Mutating a minibinder against a MarR family regulator

The starting design is a 64-residue minibinder that rests its first and third helices on a MarR family DNA-binding transcriptional regulator from Loktanella salsilacus.

Target sequence: MTHDLPPFDLDGFVPYLLAATAQKLSAQLAAGYQSRFGISIAEWRILVNVGYVSDASVRDIEQRVGLEKSKASRAASRLVEKGYVSKTVDLADRRLIKLALTDKGADLLRQIVPIAKDHSAALEQTLMGDHAVLQRILKQLLQAL

Starting design: SLNYSLDEIEDIVDAGVKRGLSAREILLMFKGLSSPVSREYLFDVIKEIFGEAKAEELFKEIMN

The predicted pose of the binder on its target:
Amino acid sequence: MTHDLPPFDLDGFVPYLLAATAQKLSAQLAAGYQSRFGISIAEWRILVNVGYVSDASVRDIEQRVGLEKSKASRAASRLVEKGYVSKTVDLADRRLIKLALTDKGADLLRQIVPIAKDHSAALEQTLMGDHAVLQRILKQLLQAL
Amino acid sequence: SLNYSLDEIEDIVDAGVKRGLSAREILLMFKGLSSPVSREYLFDVIKEIFGEAKAEELFKEIMN
């Protein structure tokens, strides 16, 4: 049996291209840190946001990482259990839980961030002049969505 | 030997939970997992979802 489907150019469909490219780039970066440090992509995303986004609540970071909520929450809990991140209570609103980087978490970031920078540099070389255009377009999309 | 990324390990466990599989049924899918980093991560995931006592019991039985 065959299906009668409408015409559709999947290979040119931007949401598909973005999803496939993001997955591949994330997997390539993870190959540089995962077996060495024993942290997942979810854990890396939370860790880097804790280190580089000031004064963010647990909820803010979970929303920023773009992961299913329970997966992000579990990854954050594992980072706390491993000693890379600590939970703190906001003195102005004690119902808000914020994540803070520990000394151990900072040491880990000092090791992984250079790996991420090398990956970024390789991507820049691949894209050459188009890299700056792509970065601008992605930032515009993130603001509009 | 069996090679999964850490993210694949968590995704497989989550899929099994969603399908109503027991902790035992899920852990049996990883019986050939050899990497110490991967085995430790699997233990952490099973412990988090099913509890430490269950994770210790099943790991001792299945993953030894």

On the binder's first helix, L6 and D7 sit by the target's Q34, its G38–S40 loop and I41, while E10, D11 and D14 face a basic patch formed by target K71, R74 and R78. The third helix brings binder Y41, K47 and E48 to the interface. All structures and binding effects here are model predictions, not experimental findings.

1. Binder D7 hydrogen-bonds to target Q34 and the I41 backbone, while binder V37, on the third helix, only grazes the target. How would D7V/V37N change the interaction? It is predicted to weaken it greatly, and no reliable bound arrangement emerges. Valine's inability to make those hydrogen bonds is a plausible cause, though the two mutations are not separated. The starting design stays.

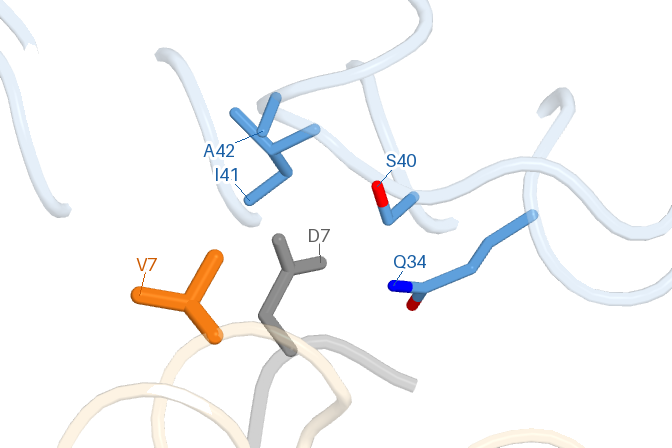
D7V near target Q34, S40, I41 and A42, with the old side chain gray, the new one orange and target residues blue. These views use one predicted model apiece and draw its polar contacts as dashes; the description keeps to bonds found in a majority of the models.

2. Binder E48 lies against target R74 and forms a salt bridge with R78. What happens to binding in the E48Q variant? Predicted binding goes up, making this the best design so far. Q48 touches both arginines and hydrogen-bonds to R78 and the R74 backbone, while binder Y41 loses its bond to target E43. An amide can donate as well as accept hydrogen bonds, which may outweigh the lost charge.

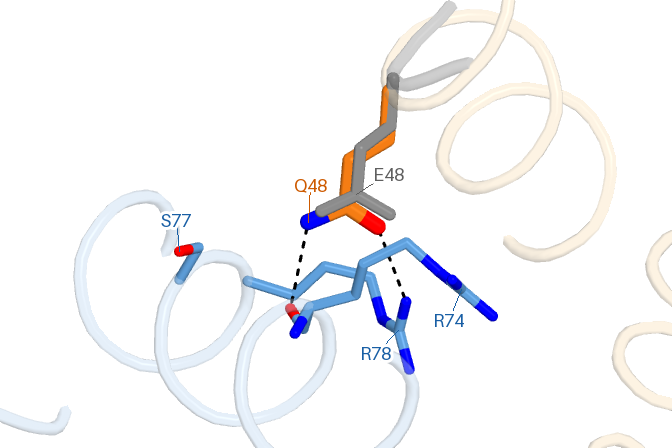
E48Q beside target R74, S77 and R78.

3. Binder L6 nestles against target Q34 and the G38–S40 loop, and binder D14 pairs with target R74. Suppose L6N/D14S is introduced: what happens to binding? It is expected to fall sharply, and the pair is dropped. The binder cannot be placed with confidence, perhaps because nonpolar packing and a salt bridge go together.

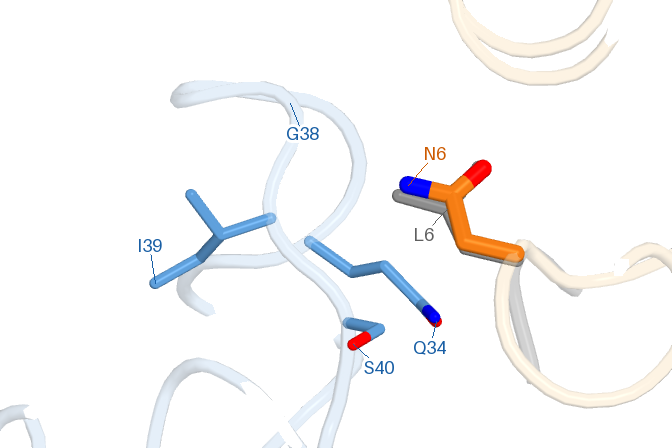
L6N beside target Q34, G38, I39 and S40.

4. Binder E10 forms salt bridges with target R74 and R78, as binder D11 does with target K71. True or false: E10A/D11L strengthens binding? False; modelled binding gets far weaker, so both acids stay. No dependable complex results, which suggests that the basic patch needs negative partners.

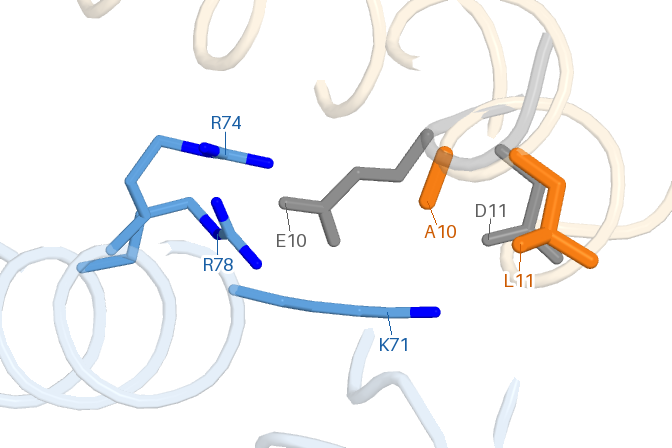
E10A/D11L laid onto the earlier design's pose, with target K71, R74 and R78.

5. Binder D7 bonds to target Q34 and the I41 backbone, whereas D44, on the binder's third helix, just brushes target R78 and K82. Does the binder bind better with D7A/D44N? No, it is predicted to bind far worse, and neither mutation is kept. Its placement is uncertain. Losing D7 again seems the likelier cause, but D44N may contribute.

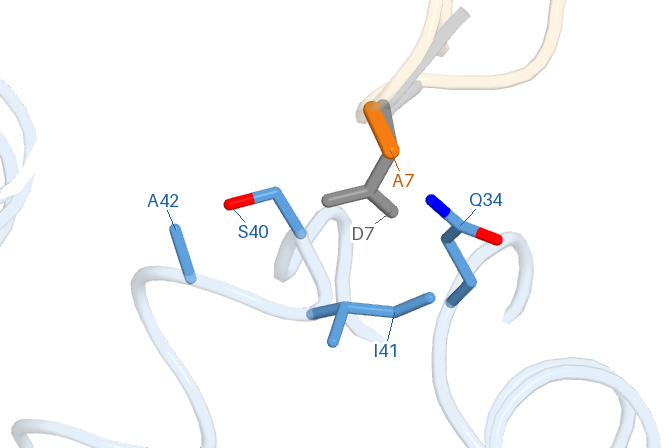
D7A near target Q34, S40, I41 and A42.

6. Binder S5, in a loop, skims target Q34, and binder Y41 both rests on and hydrogen-bonds to target S40 and R78. How would S5Q/Y41F change the interaction? It would strengthen it greatly, by prediction, and both mutations join E48Q in the best design so far. Q5 only grazes target A27 and Q34, F41 keeps the ring's packing, and binder I49 now meets target R74. The tyrosine hydroxyl appears dispensable, perhaps because its bonds barely repay the cost of shedding water, but neither mutation can be credited alone.

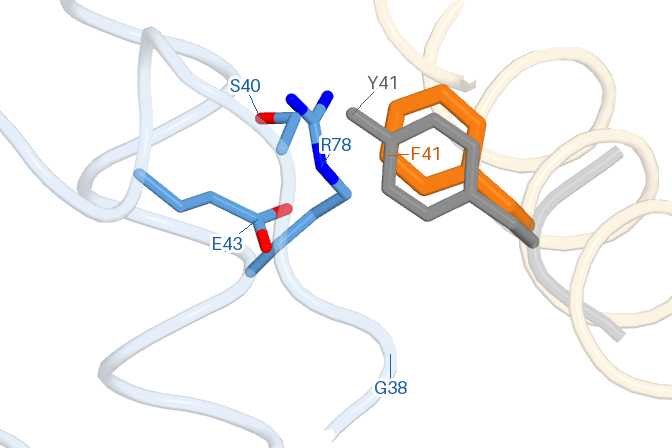
Y41F among target G38, S40, E43 and R78.

7. Binder L6 fits against the target's G38–S40 loop, its backbone hydrogen-bonded to target Q34. What happens to binding in the L6K variant? Computed binding drops steeply, so leucine stays. K6 touches target Q34 and S40 and bonds to the G38 backbone, but lies near the positive K82; binder D14 also ends up near target E68. Repulsion and poorer nonpolar packing probably both hurt.

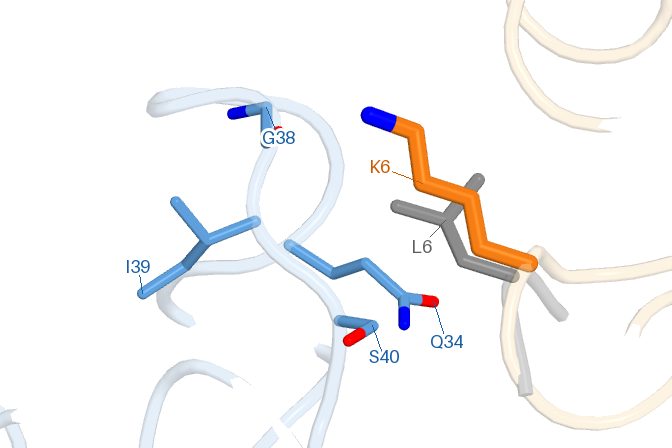
L6K beside target Q34, G38, I39 and S40.

8. Binder K47 forms a salt bridge with target E81. If K47R is introduced, what happens to binding? It is predicted to stay about the same, and lysine is retained. R47 makes the same bridge, so either positive side chain seems to serve.

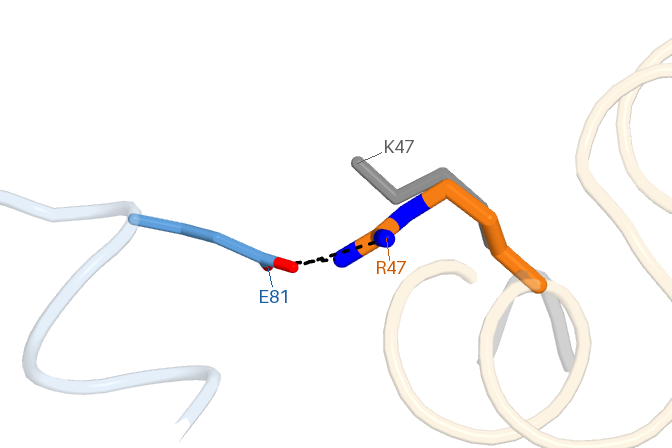
K47R opposite target E81.

9. Binder D14 pairs its charge with target R74. True or false: D14L strengthens binding? False; predicted binding gets weaker, and the mutation is set aside. L14 leans on R74 without a salt bridge, while binder E10 and I49 lose their packing against target K71 and R74, respectively. Nonpolar contact apparently does not replace the charge pair.

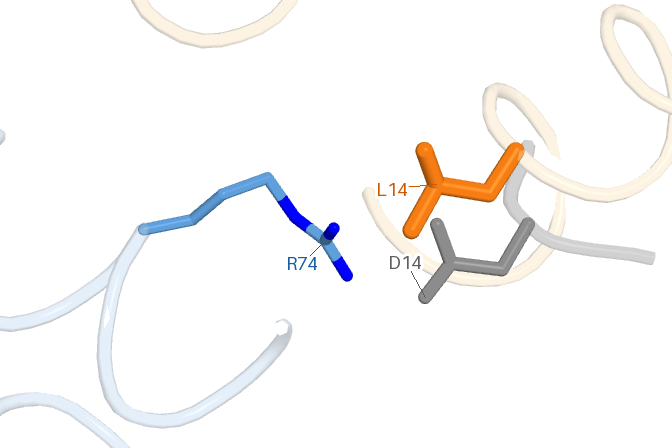
D14L opposite target R74.

10. In the best design so far, D7 hydrogen-bonds to target Q34 and the I41 and A42 backbones, and forms a salt bridge with K71. Does the binder bind better with D7L? No, far worse in the prediction, so aspartate stays. L7 merely rests against target A27 and I41. This lone mutation shows that the position matters, most likely through its polar network.

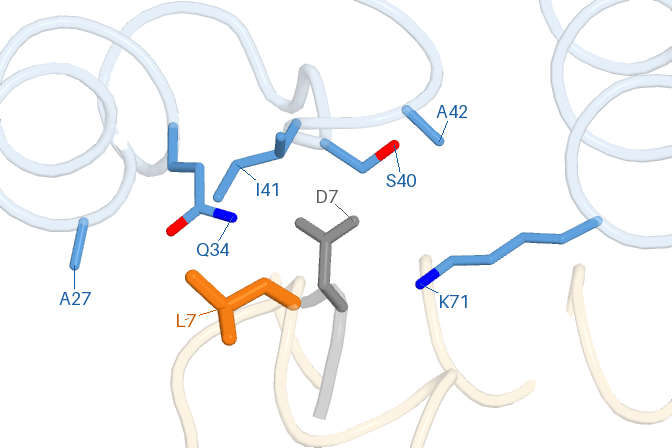
D7L among target A27, Q34, S40, I41, A42 and K71.

11. Binder L6 covers target Q34 and the adjoining loop, and binder F41 lies on target S40 and R78. How would L6H/F41H change the interaction? It is expected to weaken it severely, and the pair is discarded. H6 touches target R78 instead, and H41 finds no lasting contact. Binder Q5 and E10 gain some packing, but D7 loses its bond to target Q34, K47 loses its bridge to target E81, and D14 nears target E68. The more polar rings may let the interface shift.

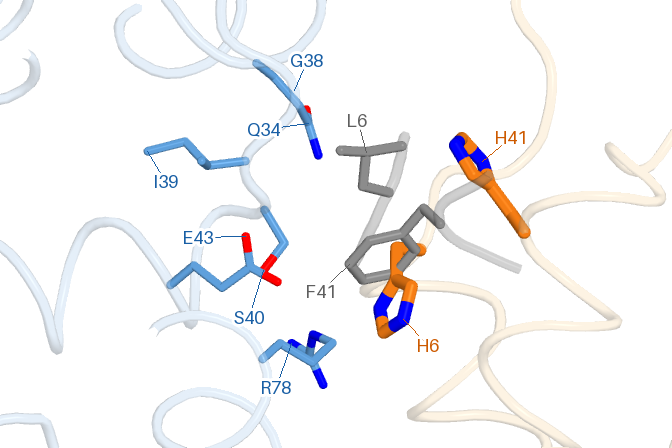
L6H/F41H with target Q34, G38, I39, S40, E43 and R78.

12. N64, at the binder's C-terminus, has no persistent contact with the target. What happens to binding in the N64Q variant? Predicted binding stays put, and the mutation is not adopted. Q64 makes no stable contact either, which probably explains why.

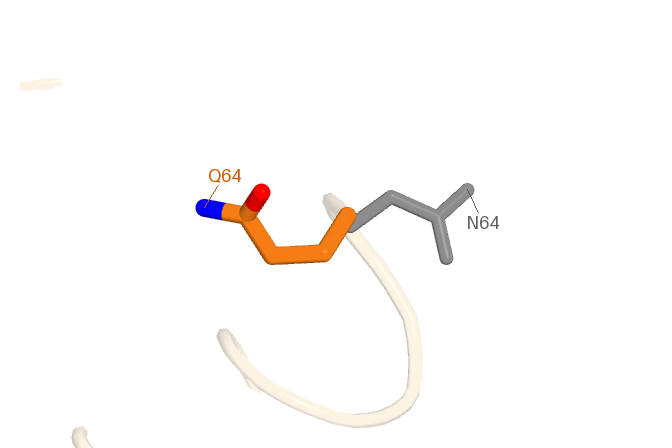
N64Q, with no target residue close enough to draw.

13. Binder D7 holds its polar network around target I41, while binder D44 lightly touches target R78 and K82. Suppose D7Y/D44W is introduced: what happens to binding? Modelled binding decreases greatly, so both aspartates remain. No convincing placement is found. Tyrosine probably cannot reproduce the bonds of D7, and either bulky ring could crowd the interface.

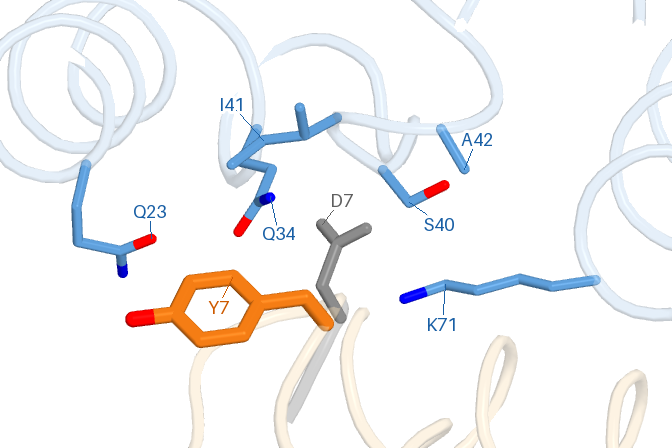
D7Y laid onto the earlier design's pose, with target Q23, Q34, S40, I41, A42 and K71.

14. Binder V37 skims target Q34, S35 and G38, and binder F41 presses on target S40 and R78. True or false: V37F/F41A strengthens binding? False; it is predicted to get much weaker, and neither mutation is kept. The bound arrangement is unresolved, but a ring at binder position 37 apparently cannot stand in for one at 41, and may itself interfere.

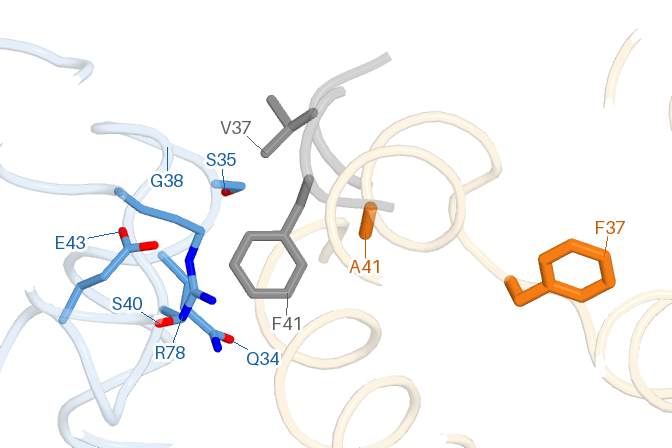
V37F/F41A with target Q34, S35, G38, S40, E43 and R78.

15. Binder D11 pairs with target K71, and the binder's F41 ring covers target S40 and R78. Does the binder bind better with D11Y/F41D? No, its computed binding is far worse, and the pair is dropped. There is no trustworthy complex to inspect; the lost salt bridge, the lost ring or both could be responsible.

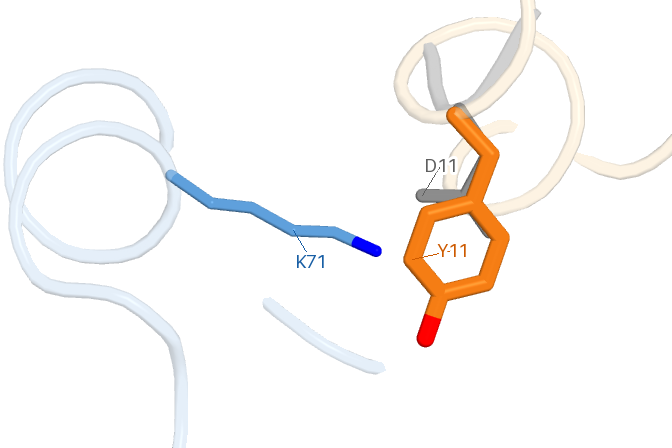
D11Y laid onto the earlier design's pose, with target K71.

16. Binder Q48 hydrogen-bonds to target R78 and the R74 backbone. How would Q48H change the interaction? It is predicted to weaken it greatly, so glutamine stays. H48 lies against target S77, R78 and E81 and bonds to E81, while it and binder I49 both lose their hold on R74. The rigid ring probably cannot match the flexible amide's bonding geometry.

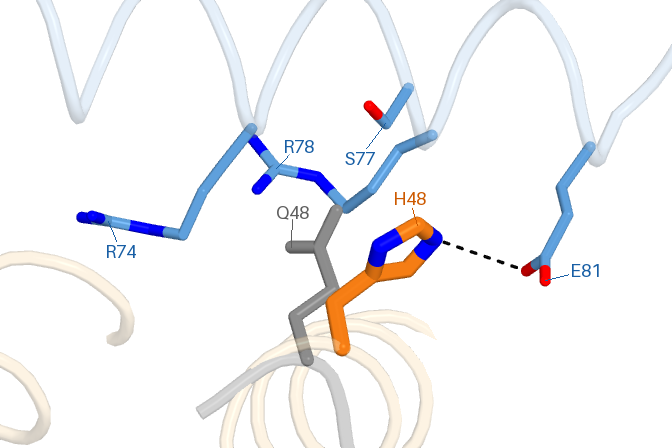
Q48H beside target R74, S77, R78 and E81.

17. Binder E10 and Q48 both engage target R74 and R78, through salt bridges and hydrogen bonds respectively. If E10R/Q48R is introduced, what happens to binding? It is expected to decrease sharply, and the mutations are rejected. The binder has no well-defined position, plausibly because the new arginines repel the basic patch.

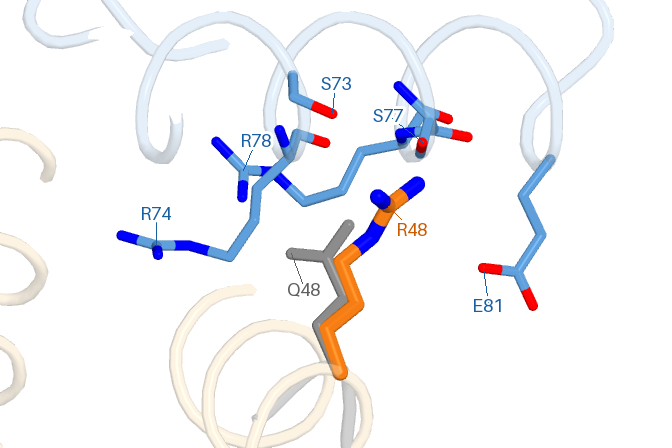
Q48R laid onto the earlier design's pose, with target S73, R74, S77, R78 and E81.

The best design overall comes from step 6 and carries S5Q/Y41F/E48Q. It is predicted to bind far better than the start, with a confidently modelled interface.

Final design: SLNYQLDEIEDIVDAGVKRGLSAREILLMFKGLSSPVSREFLFDVIKQIFGEAKAEELFKEIMN

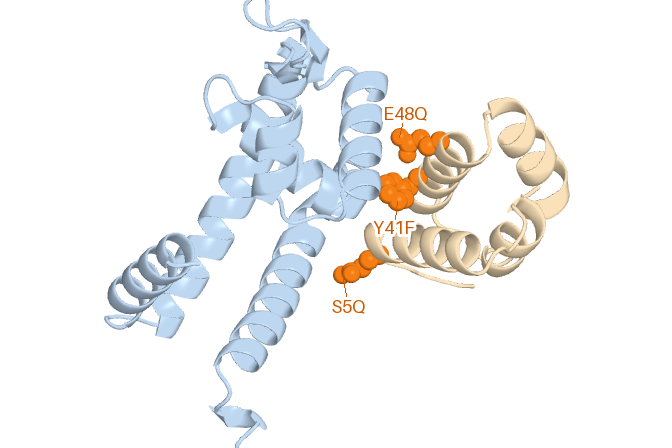
The whole final complex, with the target pale blue, the binder pale orange and the side chains changed by S5Q/Y41F/E48Q as orange spheres.

What does this target want from a binder? Around its G38–S40 loop, the predictions favor leucine at binder position 6, aspartate at 7 to bond with the target backbone, and a nonpolar aromatic ring at 41, though the gain with phenylalanine is seen only alongside S5Q. Opposite target K71, R74 and R78, they favor acids at binder positions 10, 11 and 14, of which only 14 is tested alone. Position 48 does better with neutral glutamine than with glutamate or histidine, so a salt bridge is not always the best choice beside an arginine. Lysine and arginine serve about equally at 47, as do asparagine and glutamine at 64.

The predictions argue against nonpolar or bulky replacements for binder D7, polar or positive side chains at 6, small or charged residues or histidine at 41, and positive charge facing the target's basic patch.